# A minibinder on the strand edge of a DUF35 protein

The starting design is an 89-residue minibinder that lays its first strand alongside a strand of its target, a DUF35 domain-containing protein from Xanthomonadales. All structures and binding outcomes here are computed, with no measurements behind them.

Target: MPDAPNYAVFLFPQALEALGEPIKPYLRDAPGGPHIVCVEIDASGPLFGMTLVGKGPAGERLELELMLPVSMVKLVMSMHGEHEIGFV

Starting binder: SKIFEFFFFKNDGTGIRLDIDVDPDKPQELTYRLSAKADEEFADTVRMGVELGLTRGLPAFDVDVDVELDDDGNLDVDIVLKKNPALLN

Predicted structure:
């Protein structure tokens, strides 16, 4: 969502192992390790919810919702201001 | 103003929250501090998250993060944001 803040979600290594190959196209490398950019998160329950946006084989917009145990999440960060600025 | 929200988690799902509010148009030096119980992996996560997030979000500032963890697991973090005119050009 181009008008909303993005979330950068960094995961512990055991989360990457549990998610397997389907998540690898969404991972980005950074000095702090692999992370996922999400347009929405939900930490209200025992599972951590994330909404990712990707592109399908024909370039169509896809949304993916994931649920992880909170113990698999290392860091969530966001930035917002008077103009739309997100972490990438 | 720019608002940064950081949620740092340990392996057991417990964690801490850090909120930083910066007005990038004012010439100023800002200091933030936090203390927590931590292990070395958590301390590394805090250093990485703050340095990465603030450096990317505040391109006109020098970001200095000092993270100290003692043998008893006491983490002390000092964050200094200093506007640097050389980084504005």
């Amino acid at each position: 969502m181009p008008d909303a803040p993005n979330y950068a979600v960094f995961l512990f290594p055991q989360a990457l192992e549990a998610l397997g190959e389907p998540i690898k196209p969404y991972l980005r490398d950074a000095p702090g390790g692999p992370h996922i950019v999400c347009v929405e998160i939900d930490a209200s329950g025992p599972l951590f919810g994330m909404t990712l946006v990707g592109k399908g084989p024909a370039g169509e917009r896809l949304e993916l919702e994931l649920m992880l145990p909170v113990s698999m999440v290392k860091l969530v960060m966001s930035m917002h201001g008077e103009h739309e600025i997100g972490f990438v | 103003s720019k608002i940064f929200e950081f949620f740092f988690f340990k392996n057991d799902g417990t964690g801490i929250r850090l909120d930083i509010d910066v007005d990038p148009d004012k010439p100023q030096e800002l200091t933030y501090r936090l203390s927590a119980k931590a292990d070395e992996e958590f301390a590394d996560t805090v250093r990485m998250g703050v340095e990465l997030g603030l450096t990317r979000g505040l391109p006109a500032f020098d970001v200095d993060v000092d993270v100290e963890l003692d043998d008893d697991g006491n983490l002390d973090v000092d964050i200094v944001l200093k506007k640097n005119p050389a980084l504005l050009n």

Binder Ile3, Glu5, Phe7 and Phe9 make backbone hydrogen bonds with target His80, Ser78, Val76 and Lys74, respectively. Between these rungs, binder Phe4, Phe6 and Phe8 meet target Met79, Met77 and Leu75. The binder's first helix covers the same face, with Met48 and Leu52 reaching target Phe10.

## The paired strand and the helix beside it

Round 1. Consider Lys2 to Met with Phe7 to Trp, which together improve predicted binding. Lys2 only grazes the target, and Met2 finds no lasting contact. Trp7 keeps the backbone bond and packing at target Val76, while its larger ring also reaches target Tyr7 and Ile41. That added burial is a plausible explanation, though neither substitution is tested alone. Both enter the template, the best design so far, on which each new round builds.

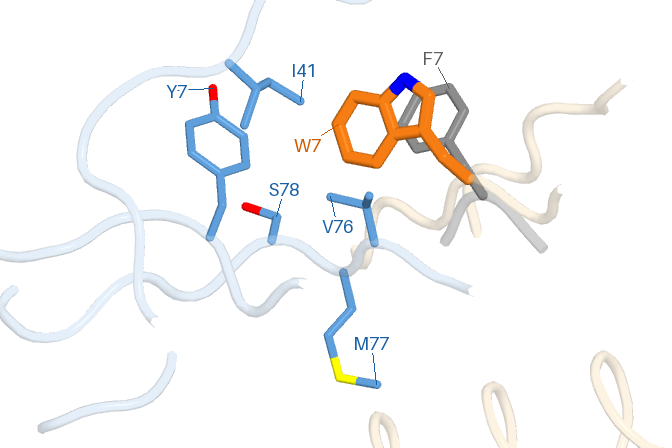
Phe7 to Trp, with the old side chain gray, the new one orange, and target residues including Tyr7, Ile41 and Val76 blue. In every panel, a dashed line is a polar contact in that particular model; a bond that most other predictions lack is treated as absent in the text.

Round 2. Predicted binding with Glu5 to Lys and Gly13 to Ala worsens sharply. In the template, Glu5 pairs with target Ser78, and Gly13 brushes target Val70 and Ser71. The variant cannot be placed reliably on the target, so either the charge reversal or the added methyl could be responsible.

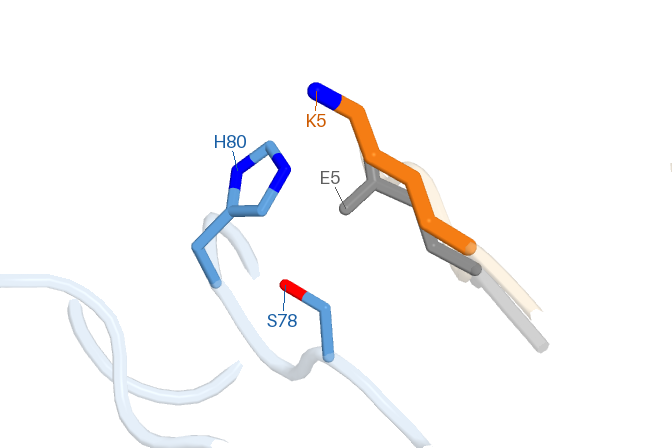
Glu5 to Lys beside target Ser78 and His80.

Round 3. Gly53 to Ala is, by prediction, probably a better binder. The glycine scarcely reaches target Met77, whereas the alanine methyl rests against Met77 and Phe87. Binder Met48 also settles onto target Gly32 and Leu75. The methyl seems to fill a small hydrophobic gap and may steady the helix too. Ala53 joins the template.

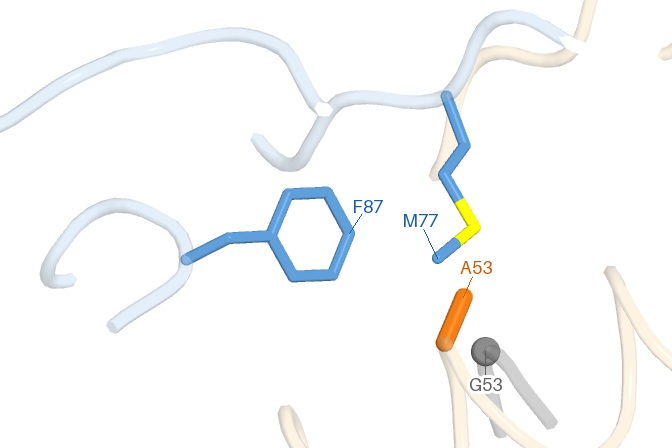
Gly53 to Ala with target Met77 and Phe87.

Round 4. Glu5 to Lys with Phe8 to Asn makes predicted binding much weaker. In this template, Glu5 hydrogen-bonds to target Ser78 and His80, and Phe8 covers target Leu75. No dependable arrangement emerges for the variant. Lys5 is again a suspect, but a polar amide facing leucine could also be costly.

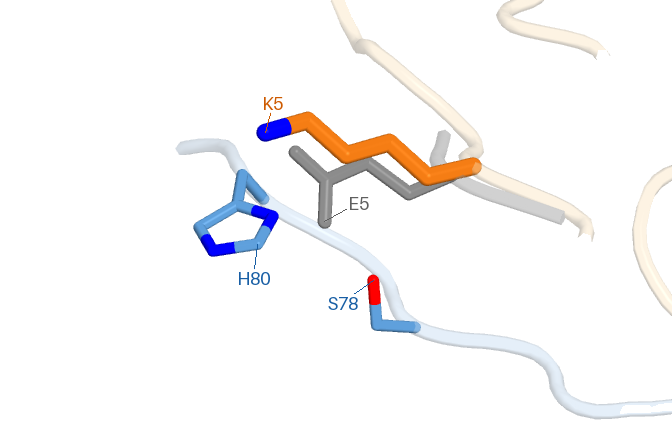
Glu5 to Lys near target Ser78 and His80.

Round 5. The changes are Gly13 to Val, Met48 to His and Gly49 to Ile, and the computed verdict is strongly destabilizing for binding. Met48 normally lies against target Gly32 and Leu75, while both glycines skim the target. Branched side chains may crowd those sites, and histidine is more polar than methionine, but the modelled complex is too uncertain to show what matters.

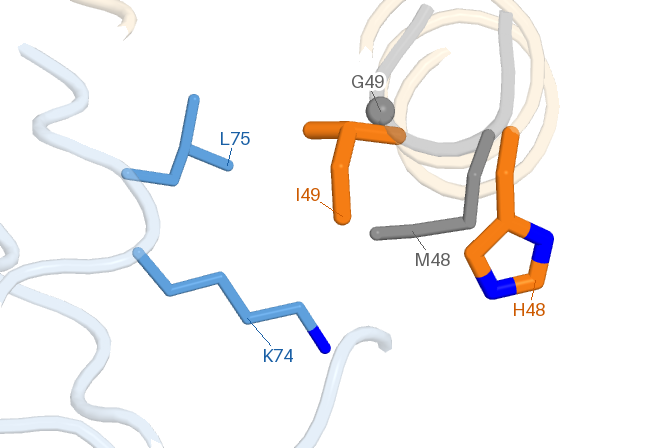
Met48 to His and Gly49 to Ile near target Lys74 and Leu75, with the old binder laid onto the new pose.

Round 6. Consider Thr45 to Trp with Leu52 to Met, a pair that worsens predicted binding. Thr45 touches target Lys74, and tryptophan adds target Phe10, Gly32 and Leu75. Met52 keeps target Phe10 and Met77 but trades Pro31 for Gly32. Meanwhile binder Met48 loses target Gly32 and Leu75, so the new contacts may simply displace better ones. The template stands.

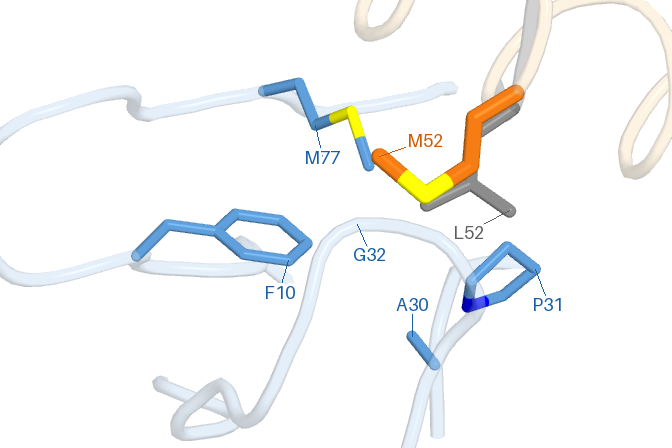
Leu52 to Met among target Phe10, Pro31, Gly32 and Met77.

Round 7. Modelled binding with Phe6 to Tyr, Asn11 to Asp and Leu52 to Phe worsens greatly. In the template, Phe6 meets target Met77, Asn11 meets target Phe12, and Leu52 nestles among target Phe10, Pro31 and Met77. A hydroxyl, a charge or a bulky ring could each disturb these nonpolar contacts, and the variant yields no trustworthy structure to distinguish them.

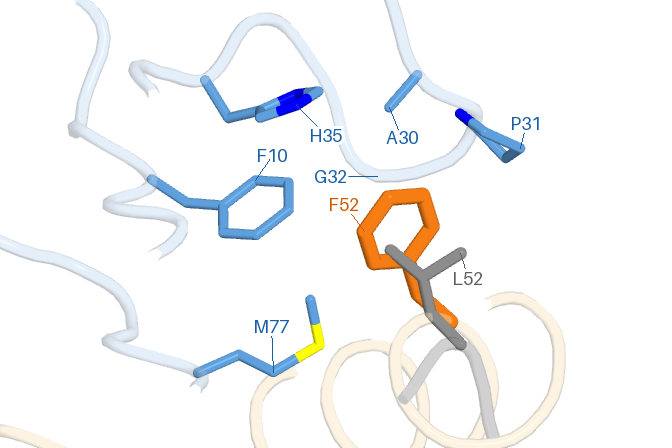
Leu52 to Phe with target Phe10, Pro31, His35 and Met77.

## Along the backbone ladder

Round 8. Phe8 to Leu is predicted to be a roughly neutral change. The ring sits against target Leu75, while leucine only brushes target Lys74 and Leu75. Close aromatic packing appears dispensable here, at least with a hydrophobic replacement. The template keeps Phe8.

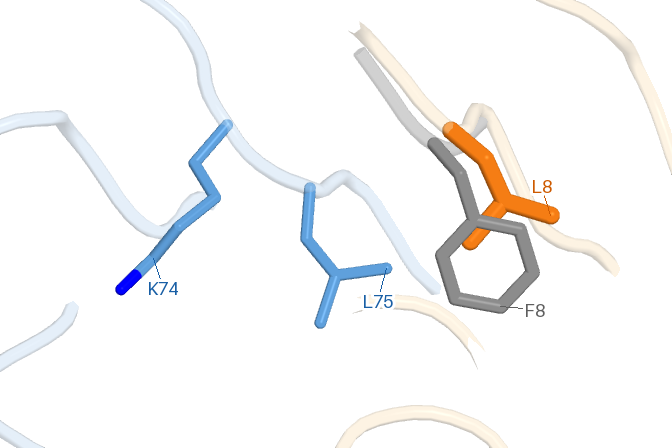
Phe8 to Leu beside target Lys74 and Leu75.

Round 9. Ile3 to Pro makes little difference to predicted binding. The backbone-to-backbone bond with target His80 gives way to another backbone hydrogen bond to that residue, and binder Asn11 gains a hydrogen bond to target Gln14. Proline lacks an amide hydrogen, but the end of the ladder seems able to accommodate it. Ile3 stays.

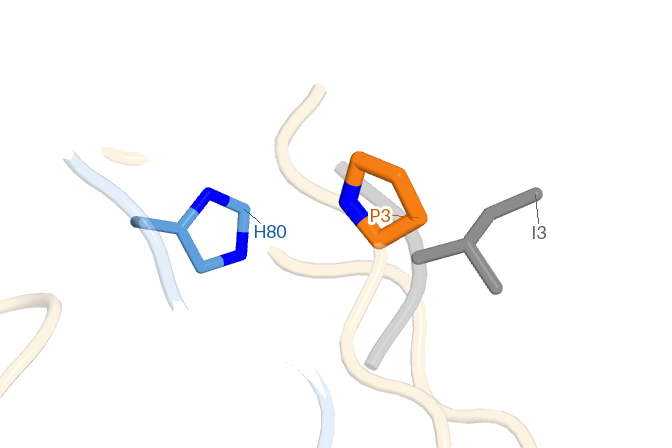
Ile3 to Pro beside target His80.

Round 10. For Ile3 to Val with Phe8 to Trp, the computed verdict is destabilizing for binding. Val3 preserves the backbone bond to target His80 and Trp8 still covers target Leu75, but binder Phe9 loses its packing against target Lys74. The larger ring may disturb its neighbor, although the valine cannot be ruled out.

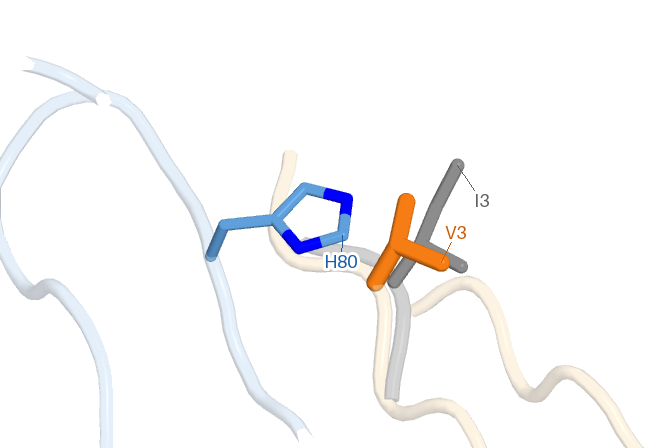
Ile3 to Val beside target His80.

Round 11. Consider Phe9 to Glu with Gly57 to Ala, which greatly worsens predicted binding. Phe9 lies against target Val73 and Lys74, and Gly57 just reaches target Met79. The variant has no convincing binding mode. Burying a carboxylate in place of a ring is a likely penalty, though the alanine may contribute.

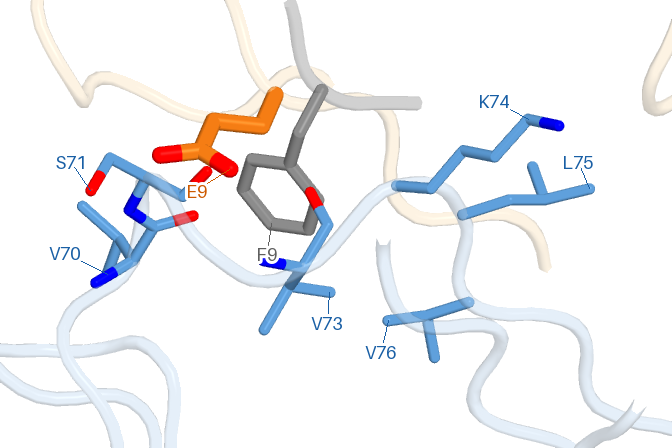
Phe9 to Glu among target Val70, Val73, Lys74 and Val76.

## The helix face and the loop after the first strand

Round 12. Predicted binding with Ala53 to Phe worsens sharply. The ring keeps alanine's contacts with target Met77 and Phe87 and adds Ser78 and Met79. However, binder Met48 comes off target Leu75, and binder Leu52 comes off target Met77. A gap that suits a methyl apparently cannot take a ring without levering the helix away.

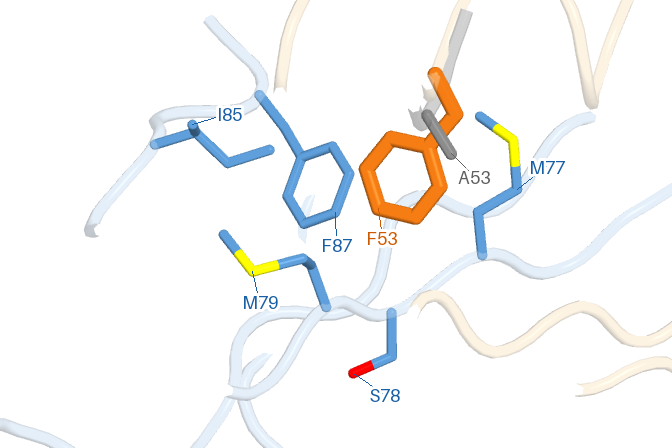
Ala53 to Phe with target Met77, Ser78, Met79 and Phe87.

Round 13. Gly49 to Gln gives what is probably a far worse binder, as modelled. Glycine lightly touches target Leu75 and Met77; glutamine presses on Leu75 and hydrogen-bonds to the target backbone at Gly32. Binder Phe6 also gains Leu75, but binder Thr45 loses target Lys74, and Met48 loses target Gly32 and Leu75. Having no side chain here seems to let the neighboring helix residues sit close.

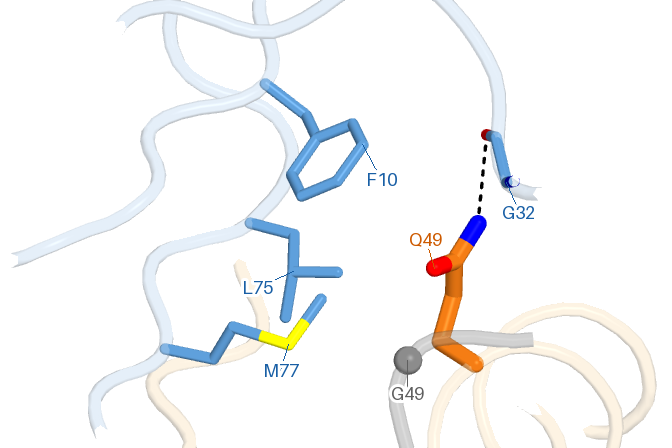
Gly49 to Gln among target Phe10, Gly32, Leu75 and Met77.

Round 14. Asn11 to His makes predicted binding stronger. Both side chains lean on target Phe12, so the contacts alone do not explain the gain. An imidazole may offer that aromatic ring a better surface than an amide does. His11 enters the template.

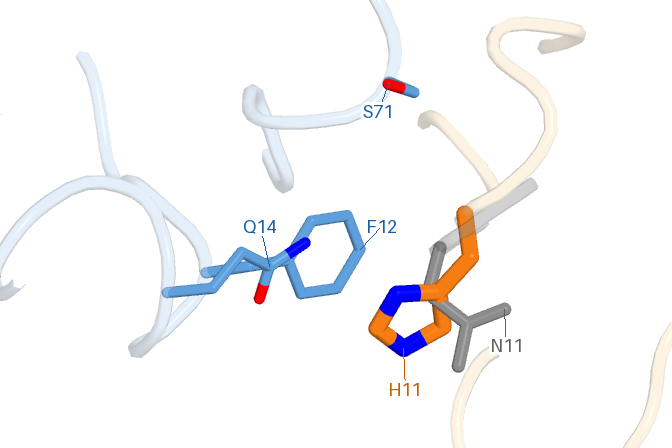
Asn11 to His near target Phe12, Gln14 and Ser71.

Round 15. The substitutions are Lys10 to Gly, Asp12 to Ser and Leu52 to Met, and the predicted verdict is strongly destabilizing for binding. Binder positions 10 and 12 lose their faint contact with target Ser71. Met52 keeps target Phe10 and Met77 but gives up Pro31, and binder Met48 leaves target Leu75, both losses echoing round 6. Glycine may also loosen the strand, so the cause remains unresolved.

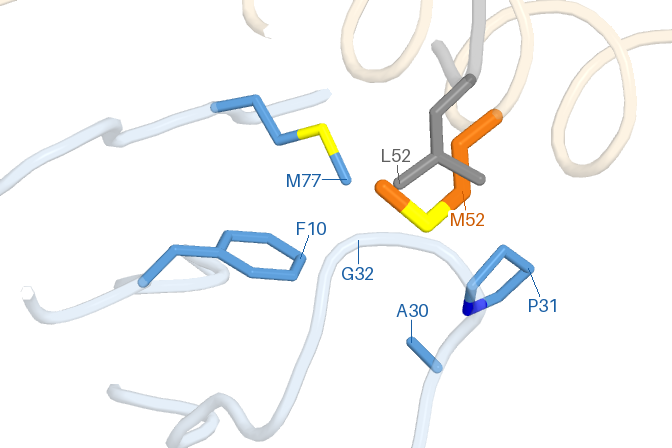
Leu52 to Met with target Phe10, Pro31 and Met77.

## Behind and across the interface

Round 16. Consider Val50 to Ile, Ala60 to Phe and Asp78 to Thr, which together improve predicted binding. None of these binder positions holds a contact with the target before or after, so the interface offers no explanation. Better internal packing, or threonine's preference for strands, might support the fold. All three pass into the template.

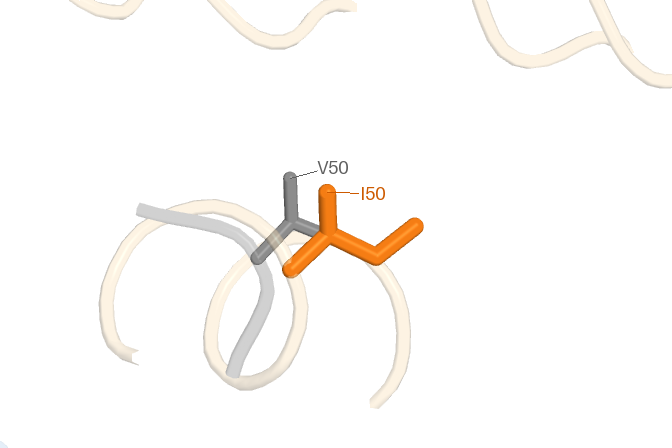
Val50 to Ile, with no target residue close enough to be drawn.

Round 17. Computed binding with Glu5 to Arg, Trp7 to Lys and Ala53 to Gly worsens greatly. Arg5 and Lys7 keep their backbone pairing, but Arg5 loses the other contacts with target Ser78, and Lys7 loses the packing against target Tyr7, Ile41 and Val76. Gly53 hardly reaches target Met77, and binder residues 2 to 4 rearrange around target Met79 and His80. Backbone pairing apparently cannot make up for the combined losses.

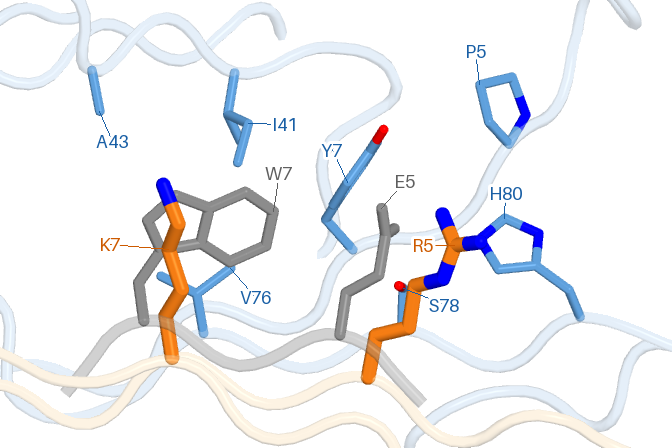
Trp7 to Lys and Glu5 to Arg with target Tyr7, Ile41, Val76, Ser78 and His80.

## The whole interface

The best design is the template from round 16, predicted to bind far better than the start. It carries Lys2 to Met, Phe7 to Trp, Asn11 to His, Val50 to Ile, Gly53 to Ala, Ala60 to Phe and Asp78 to Thr.

Final binder: SMIFEFWFFKHDGTGIRLDIDVDPDKPQELTYRLSAKADEEFADTVRMGIELALTRGLPFFDVDVDVELDDDGNLDVTIVLKKNPALLN

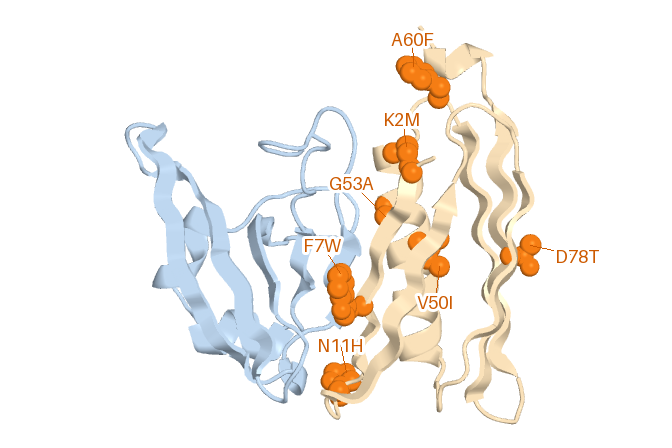
The final complex, with the target pale blue, the binder pale orange, and side chains that differ from the start as orange spheres.

The predictions favor a binder strand paired along target Lys74 to Ser78 and furnished with hydrophobic side chains: Phe6 on target Met77, Trp7 spanning target Tyr7, Ile41 and Val76, and Phe9 by target Val73. Binder position 8 accepts phenylalanine or leucine, position 3 tolerates proline, and position 11 prefers histidine to asparagine. Glu5 is worth keeping, since every variant with a positive charge there fares much worse, though always alongside other substitutions. The same caveat applies to avoiding charges at positions 7 and 9.

On the binder helix, the predictions favor a close fit, with glycine at 49, alanine at 53, Met48 on target Leu75, and Leu52 among target Phe10, Pro31 and Met77. They disfavor bulky side chains at 49 and 53, which make new contacts of their own while their neighbors lose hold of the target.